# A Minibinder Against the Specificity Subunit S of a *Weissella* Type I Restriction-Modification System

Target, specificity subunit S (possibly one domain of it): MRFKISDLVAVNMETLKAKDDVFDVEYADTGSVTAGIFGPAEYFESLRQAPSRARRVAMAGDTVYSTVRPNQRHFGFITNKLANRIYSTGFAVLHPNPEKVLPYYFYLIMNQEWVTETLQSVGSGSTSAYPSIRPGDILNLEVEVPDLETQRRIVNIFQSLDGKMLVNNQINDNLAA

Starting binder: SLEKQLEKVFFSQDDKEHEKQVKKLKKSPDYTKEAVKKLAKKFAKKFPNYQDHVDDFIEAVFE

This is the structural model for those sequences.
């Protein structure tokens, strides 16, 4: 069944303001996240010391997706530990409705190469050197979503494989890279 | 100029370059909140795909 992504998710539900008193900020910029792999966060004692883009709040089950240079594939799935970070405003924070789409299944939709290619093409419209998209460009995509039972079977397969891939990459990273 | 410096902010290739350009913008002799907001709105009219980026910038820096 086909849906617009706007039918499946809310976007940027919580954004901090410059004046907010937030301390012990663990900041993740768009470059620190690539195709589901999260690098180390940068620590700041307060929001005032953090970069100006340190504003996006995410919850476990969200997908963060860079709105700048989509072909760089700066996106990832937010787990409980990763939800403690503050994300760059360069990310769209996509919050799935679990009654319509399983959170990890939505991440798998966004991980597809055709999504990257489509958004890259959209972003090239104003300047080819610095492709940028709007959160609305993501929300306007149409995607095929099976029933929740089928989604759960697919998610179970991929989450088992991701666990194995993480262990293998840590053991063999220099040989595979 | 303040306008050229602001364009570098919005055309930044990554978050680190963006923050570098924001710091340079704030050190400009012509820097005021009102001047920057006016120029940012002018930029969004010229580049409509950047409207959300411009809105986020204004909120993140001044709000």
């Amino acid at each position: 069944m086909r849906f617009k992504i706007s039918d499946l998710v809310a976007v940027n539900m919580e954004t901090l303001k410059a004046k907010d008193d937030v301390f012990d900020v663990e900041y993740a910029d768009t470059g620190s996240v690539t195709a589901g792999i999260f690098g180390p966060a940068e620590y700041f004692e307060s929001l005032r010391q953090a970069p100006s883009r340190a504003r996006r709040v995410a919850m476990a089950g969200d997908t963060v997706y860079s709105t700048v240079r989509p072909n760089q594939r700066h996106f990832g799935f937010i787990t409980n530990k990763l939800a403690n970070r503050i994300y760059s405003t360069g990310f769209a924070v996509l919050h799935p409705n679990p009654e319509k789409v399983l959170p990890y299944y939505f991440y798998l939709i966004m991980n597809q190469e055709w999504v990257t290619e489509t958004l890259q093409s959209v972003g090239s419209g104003s300047t080819s050197a610095y492709p940028s998209i709007r959160p609305g460009d993501i929300l306007n995509l149409e995607v095929e979503v099976p029933d929740l039972e089928t989604q759960r079977r697919i998610v179970n397969i991929f989450q088992s494989l991701d666990g194995k891939m993480l262990v293998n990459n840590q053991i063999n990273d220099n040989l595979a890279a | 100029s303040l306008e050229k410096q602001l364009e570098k902010v919005f055309f930044s290739q990554d978050d680190k370059e963006h923050e570098k350009q924001v710091k340079k913008l704030k050190k400009s002799p012509d820097y005021t909140k009102e001047a920057v907001k006016k120029l940012a709105k002018k930029f969004a009219k010229k580049f409509p795909n950047y409207q959300d980026h411009v809105d986020d910038f204004i909120e993140a820096v001044f709000e």

Every structure here is a computed model, and every verdict on binding comes from a computed prediction of the interface, not from a measurement.

## 1. Mutant E59I

Mutant E59I against the working design, here the starting binder: predicted better. E59 sits on the binder's fourth helix, where its carboxylate formed a salt bridge with the target's K17. The isoleucine gave up that charge pair and only grazed L16, K17 and A18. Elsewhere, the backbone of the binder's Q13 gained a hydrogen bond to the target's R69. A plausible reason for the gain is that a greasy side chain suits this stretch of the target better than a lone, exposed charge pair. The replacement was carried forward.

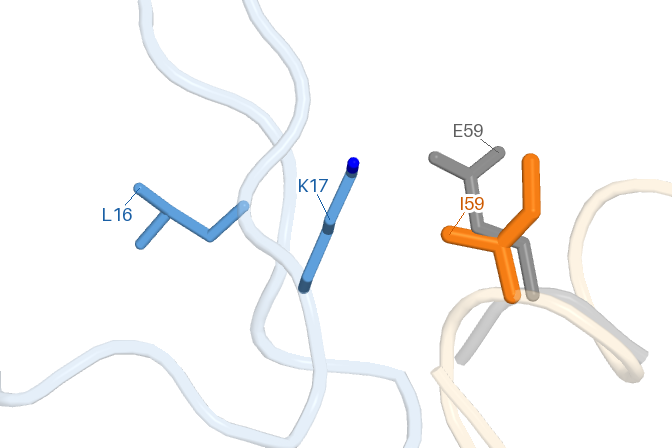
E59I beside the target's L16 and K17, with the old side chain in gray, the new one in orange and the target's residues in blue. Here and below, any dashes link polar atoms that lie close in one sampled model; only those that persist from model to model count as bonds in the text.

## 2. Mutant E19D

Binding to the target was examined for the E19D mutant, and the predicted result was a loss relative to the working design. E19, on the binder's second helix, packed against the target's P51 and hydrogen-bonded to S52, through both that residue's backbone and its side chain. Aspartate kept the contact with P51 but lost both hydrogen bonds, and nearby D15 lost its packing on T30. Aspartate carries the same charge on a shorter side chain, so reach was probably what it lacked. The working design kept E19.

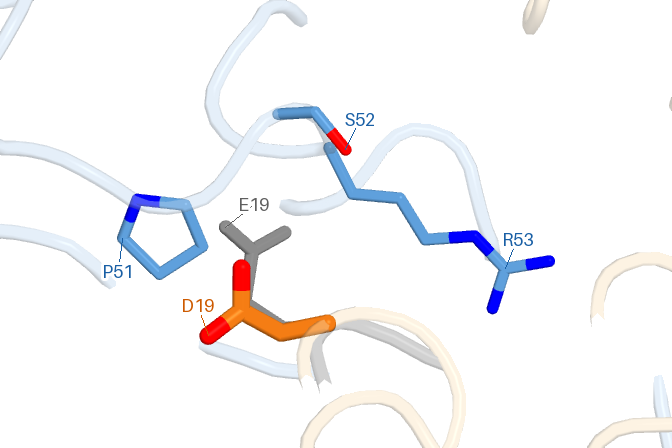
E19D beside the target's P51, S52 and R53.

## 3. Mutant F11E, D15E, P29K

F11E, D15E and P29K together, versus the working design: predicted far weaker. F11 ends the first helix and brushed the target's S128 and Y130; as glutamate it only grazed Y130. D15, on helix 2, bound T30 and S88 by hydrogen bonds and R53 by a salt bridge, despite the like charge of D29 nearby. Glutamate kept those bonds and added one to Y27, but lost the packing on T30. P29, in a loop, had no steady contact before or after. Two other contacts vanished: the Q13 backbone bond to R69 and the K16 salt bridge with D29. Losing that last charge pair may have hurt, but the three replacements cannot be separated. None was kept.

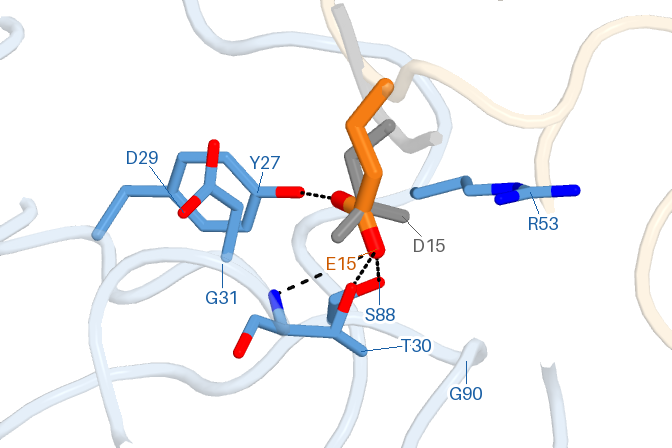
D15E beside the target's Y27, D29, T30, G31, R53, S88 and G90.

## 4. Mutant F47H

Relative to the working design, F47H made the binder a predicted equivalent. F47 lies in the loop before helix 4 and had no steady contact with the target; neither did the histidine. Around it, the Q13 backbone bond to R69 disappeared, and the binder's K33 came close to the target's K19, a pairing of like charges. With so little contact at position 47 itself, a small effect is unsurprising. The working design was left unchanged.

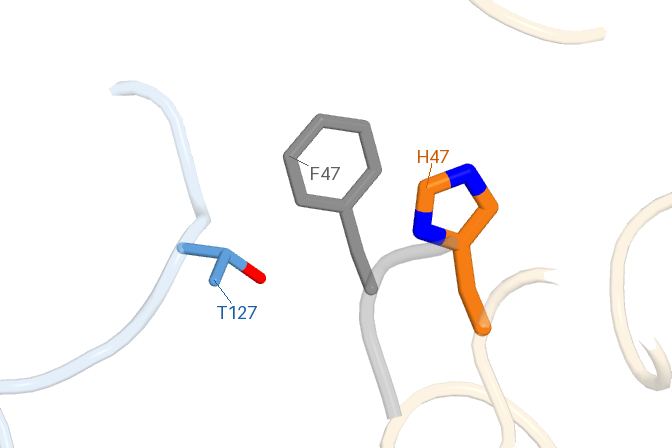
F47H beside the target's T127.

## 5. Mutant H18M

Introducing H18M gave a large predicted decline in binding. H18, on helix 2, laid its ring against the target's R53. With methionine the model no longer settled on a trustworthy placement, so no new contacts can be read. Methionine is similar in bulk but has no aromatic ring, and that flat surface may be what R53 needs. H18 stayed.

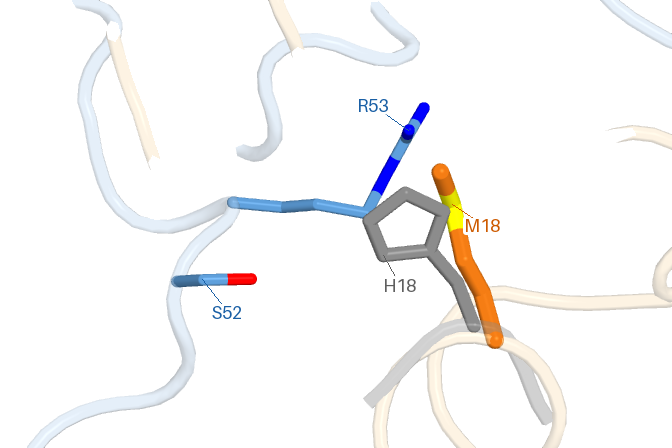
H18M beside the target's S52 and R53.

## 6. Mutant Q13R, D14A, A60N

When introduced into this binder, Q13R, D14A and A60N were together predicted to impair binding severely. Q13 and D14 share the loop between helices 1 and 2. Q13 packed on the target's Y130 and used its backbone to bond R69, which D14 just touched. A60, on helix 4, packed on R55 and bonded it through its backbone. The mutant's placement was too uncertain to show which contacts survived. One possibility is that asparagine, bulkier than alanine, crowded R55, but nothing here isolates it. All three were dropped.

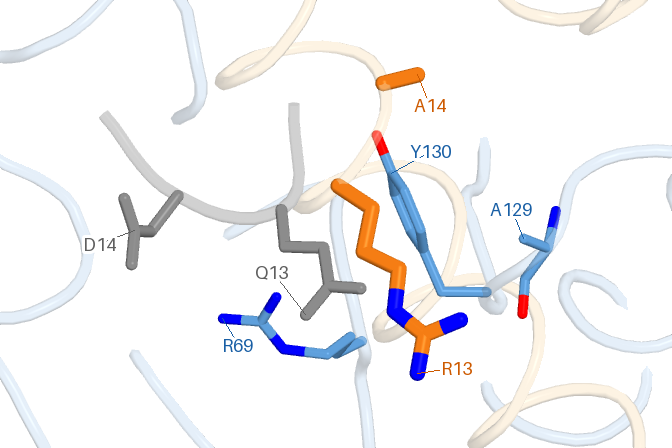
Q13R and D14A, laid onto the earlier design's pose, beside the target's R69, A129 and Y130.

## 7. Mutant H18Y

Mutant H18Y against the working design: predicted equivalent. Tyrosine took the place of H18 on helix 2 and, like the histidine, packed on the target's R53. Neighbors shifted slightly: F11 now packed on S128, while E19 packed on S52 and hydrogen-bonded to the backbone of R53. One aromatic ring replaced another, which probably explains why so little changed. With no predicted gain, histidine remained in the working design.

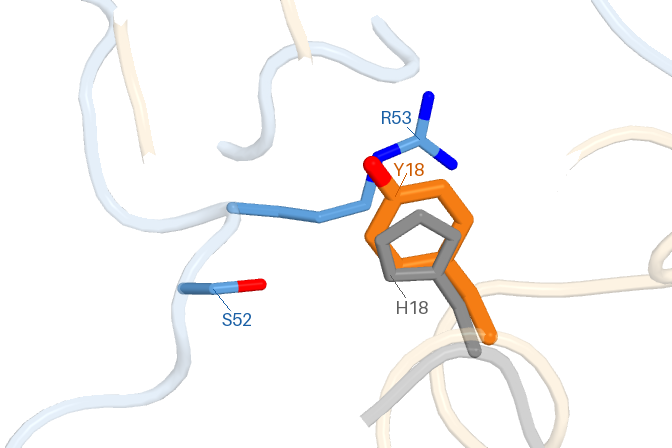
H18Y beside the target's S52 and R53.

## 8. Mutant F11I

Binding to the target was examined for the F11I mutant, and the predicted result was parity with the working design. F11, at the end of helix 1, had only brushed S128 and Y130, whereas isoleucine packed on Y130. F47 and Y50 also closed on that tyrosine, and N49 hydrogen-bonded to its backbone, but Q13 lost its packing there. Both side chains are hydrophobic, so the site may simply accept either. The working design kept F11.

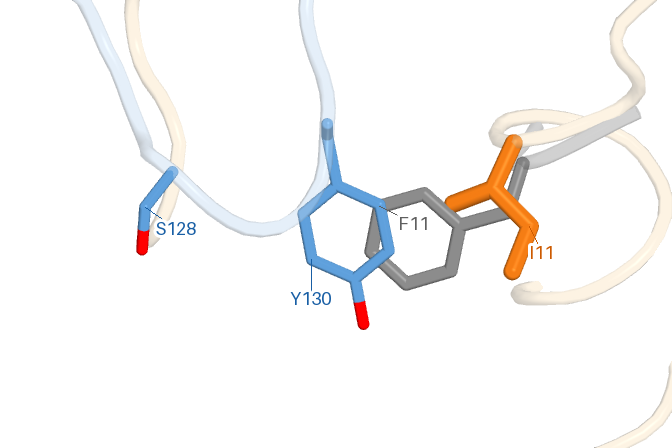
F11I beside the target's S128 and Y130.

## 9. Mutant F11L, D15K, E63L

F11L, D15K and E63L together, versus the working design: predicted far weaker. F11 brushed S128 and Y130. D15 held T30 and S88 by hydrogen bonds and R53 by a salt bridge. E63, near the binder's C-terminus, just touched K17, A18 and K19. The mutant had no reliable placement, so its contacts cannot be compared. D15K is the natural suspect, since it would set a positive charge where a negative one had paired with R53, but the trial does not isolate it. The working design was unchanged.

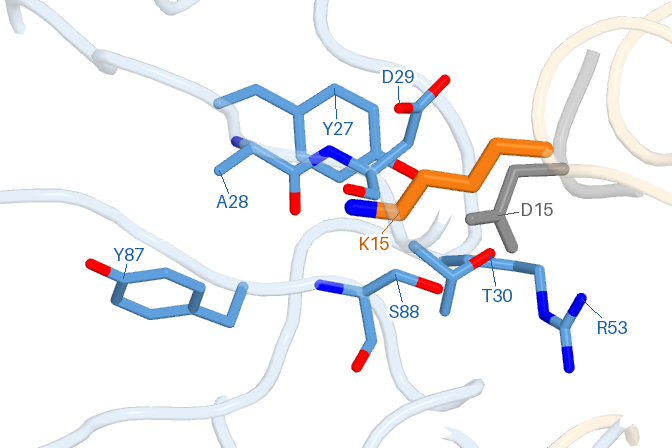
D15K, laid onto the earlier design's pose, beside the target's Y27, A28, D29, T30, R53, Y87 and S88.

## 10. Mutant Q13D, D15L, I59Q

Relative to the working design, Q13D, D15L and I59Q together made the binder a far poorer predicted binder of the target. Q13 packed on Y130 and bonded R69 through its backbone; D15 was the polar anchor to T30, S88 and R53; I59 lay lightly over L16, K17 and A18. Again the model gave no dependable placement. Leucine can form neither the hydrogen bonds nor the salt bridge of D15, a likely part of the damage, though the other two replacements may share the blame. None was adopted.

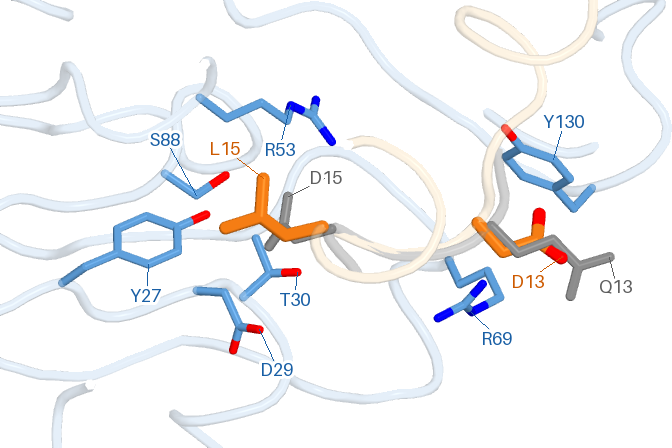
D15L and Q13D, laid onto the earlier design's pose, beside the target's Y27, D29, T30, R53, R69, S88 and Y130.

## 11. Mutant H18R

Introducing H18R gave a large predicted decline in binding. The histidine on helix 2 had packed on the target's R53, and arginine left the model without a credible placement. A full positive charge facing R53 would be expected to repel it, and arginine also lacks the aromatic ring shared by histidine and tyrosine. H18 was retained.

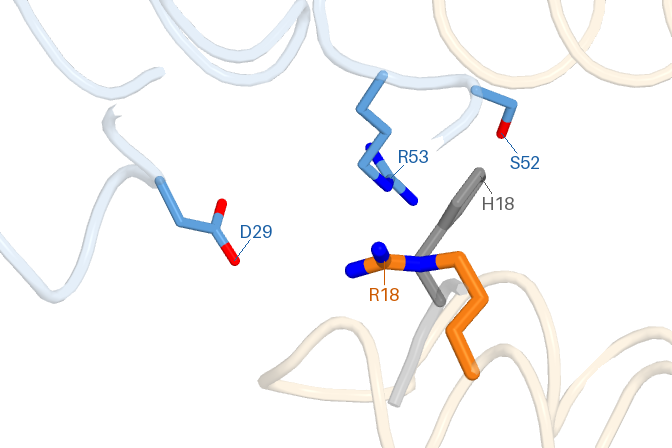
H18R beside the target's D29, S52 and R53.

## 12. Mutant Q51R

When introduced into this binder, Q51R was predicted to have no real effect on binding to the target. Q51, on helix 4, touched the target's R134 only lightly, and so did the arginine. Two like charges might have been expected to clash, but the contact is probably too slight to matter. Q51 stayed in the working design.

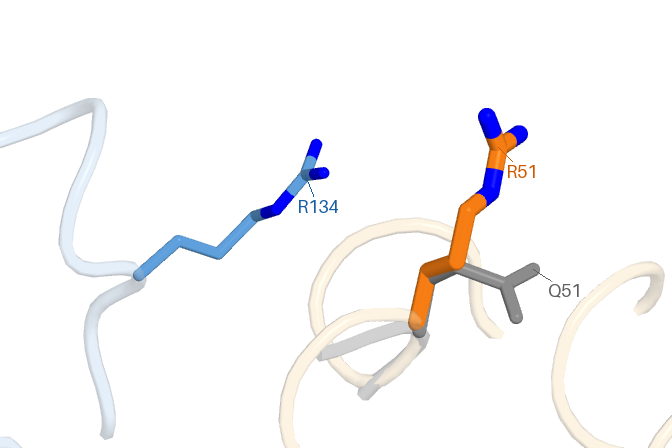
Q51R beside the target's R134.

## 13. Mutant I59L

Mutant I59L against the working design: predicted worse. I59, on helix 4, had only skimmed L16, K17 and A18. Leucine, equally greasy and equal in size, packed more firmly, on T15 and K17. The contacts therefore do not explain the loss; the different branching of the two side chains may matter. Isoleucine was kept.

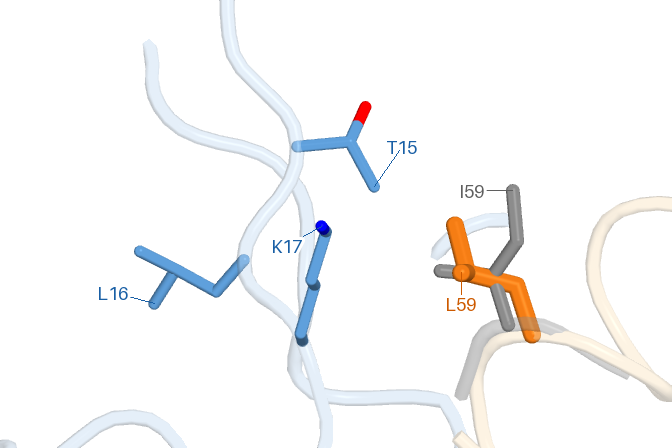
I59L beside the target's T15, L16 and K17.

## 14. Mutant F62Q

Binding to the target was examined for the F62Q mutant, and the predicted result was a large loss relative to the working design. F62, near the end of helix 4, had barely met K19, and glutamine made no steady contact at all. Elsewhere, the backbone bonds of Q13 to R69 and of A60 to R55 were lost, while N49 gained a bond to the backbone of G123. So slight a direct contact does not account for so large a drop; perhaps the hydrophobic ring supports the binder's own fold. F62 remained.

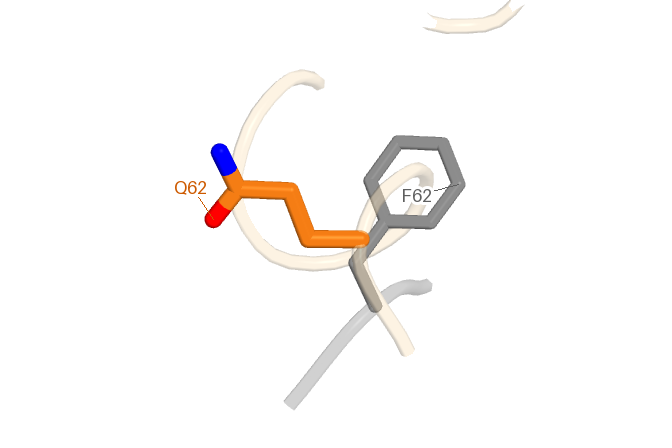
F62Q, with no target residue close enough to be drawn.

## 15. Mutant F11E, D14S, D56S

F11E, D14S and D56S together, versus the working design: predicted far weaker. F11E replaced a light touch on S128 and Y130 with packing and a hydrogen bond on Y130. D14S exchanged a graze of R69 for one of R53. On helix 4, D56 had formed a salt bridge with the target's R56 and packed on T89; serine only skimmed both. Uncharged serine cannot replace that salt bridge, which probably contributed, although the replacements were not tested apart. The working design stood.

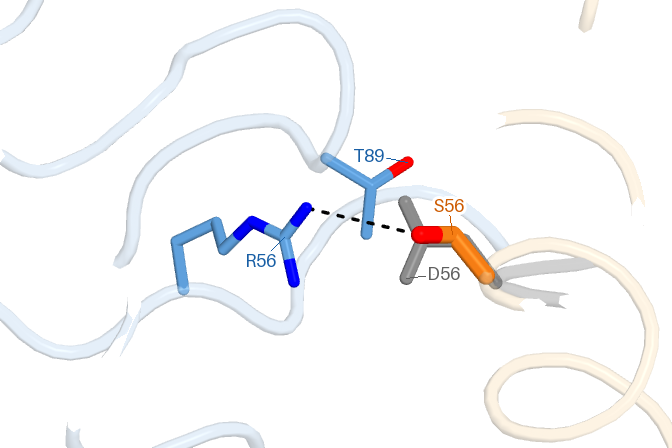
D56S beside the target's R56 and T89.

## 16. Mutant Q13K, H53Q, A60G

Relative to the working design, Q13K, H53Q and A60G together made the binder a better predicted binder of the target. In the loop, K13 kept both the packing on Y130 and the backbone bond to R69. On helix 4, the binder's H53 had only grazed the target's R53, while Q53 hydrogen-bonded to S132. G60 kept the backbone bond to R55 without alanine's packing. I59 also gained a backbone-to-backbone bond with A18. The new polar contact at S132 may have helped, but credit belongs to the set. All three were carried forward.

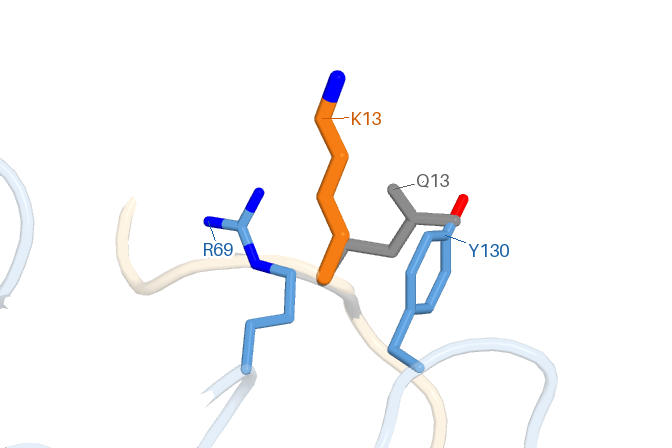
Q13K beside the target's R69 and Y130.

## 17. Mutant H18E

Introducing H18E gave a large predicted decline in binding. On helix 2, glutamate still packed on the target's R53 and even formed a salt bridge with it. Yet K13 lost its backbone bond to R69, D15 its packing on T30, and E19 its bond to the backbone of S52. The added charge pair evidently did not make up for the change; glutamate, too, lacks an aromatic ring. H18 stayed.

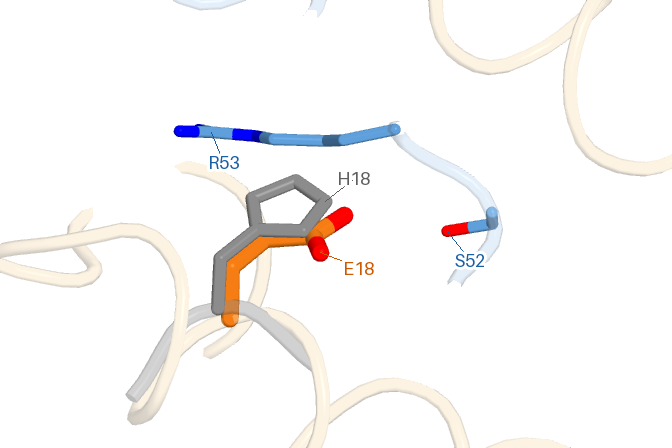
H18E beside the target's S52 and R53.

## The final design

The best design overall was the one reached with Q13K, H53Q and A60G on top of E59I, and it was predicted to bind far better than the starting binder.

Final binder: SLEKQLEKVFFSKDDKEHEKQVKKLKKSPDYTKEAVKKLAKKFAKKFPNYQDQVDDFIIGVFE

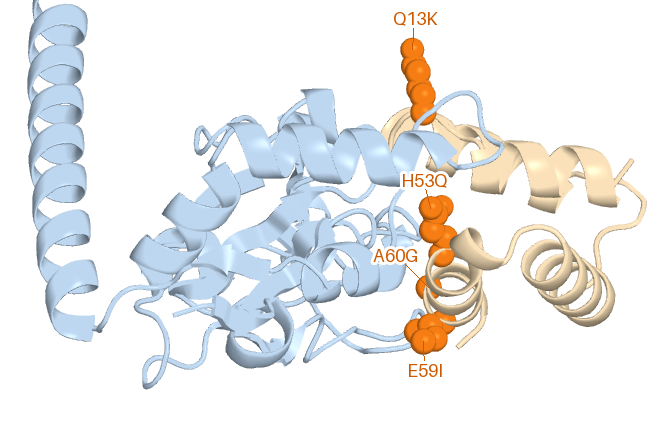
The whole final complex, with the target in pale blue, the binder in pale orange and the side chains that differ from the start as orange spheres.

## What this target wants from a binder

The predictions favor a polar, acidic helix 2 facing the target's T30, S52, S88 and R53. Position 19 wants glutamate, whose reach aspartate lacked. Position 15 appears to want aspartate, though every change there came with others. Position 18 wants an aromatic ring against R53: histidine and tyrosine were predicted equal, while methionine, arginine and glutamate all fell far behind.

On helix 4, position 59 favors isoleucine over both glutamate and leucine, near L16, K17 and A18. Aspartate at 56, paired with R56, looks worth keeping, and a small residue at 60 seems wise beside R55, but neither was tested alone. Glutamine at 53 and lysine at 13 belong to a successful set, without proof of their separate worth. Phenylalanine at 62 should stay despite its scant contact.

Position 11 accepts phenylalanine or isoleucine; glutamate appeared there only in mutants that failed as a group. Positions 47 and 51 tolerated the single changes tried. Above all, the predictions advise against judging a replacement by one new contact: H18E gained a salt bridge and I59L packed more firmly, yet both were predicted to bind less well.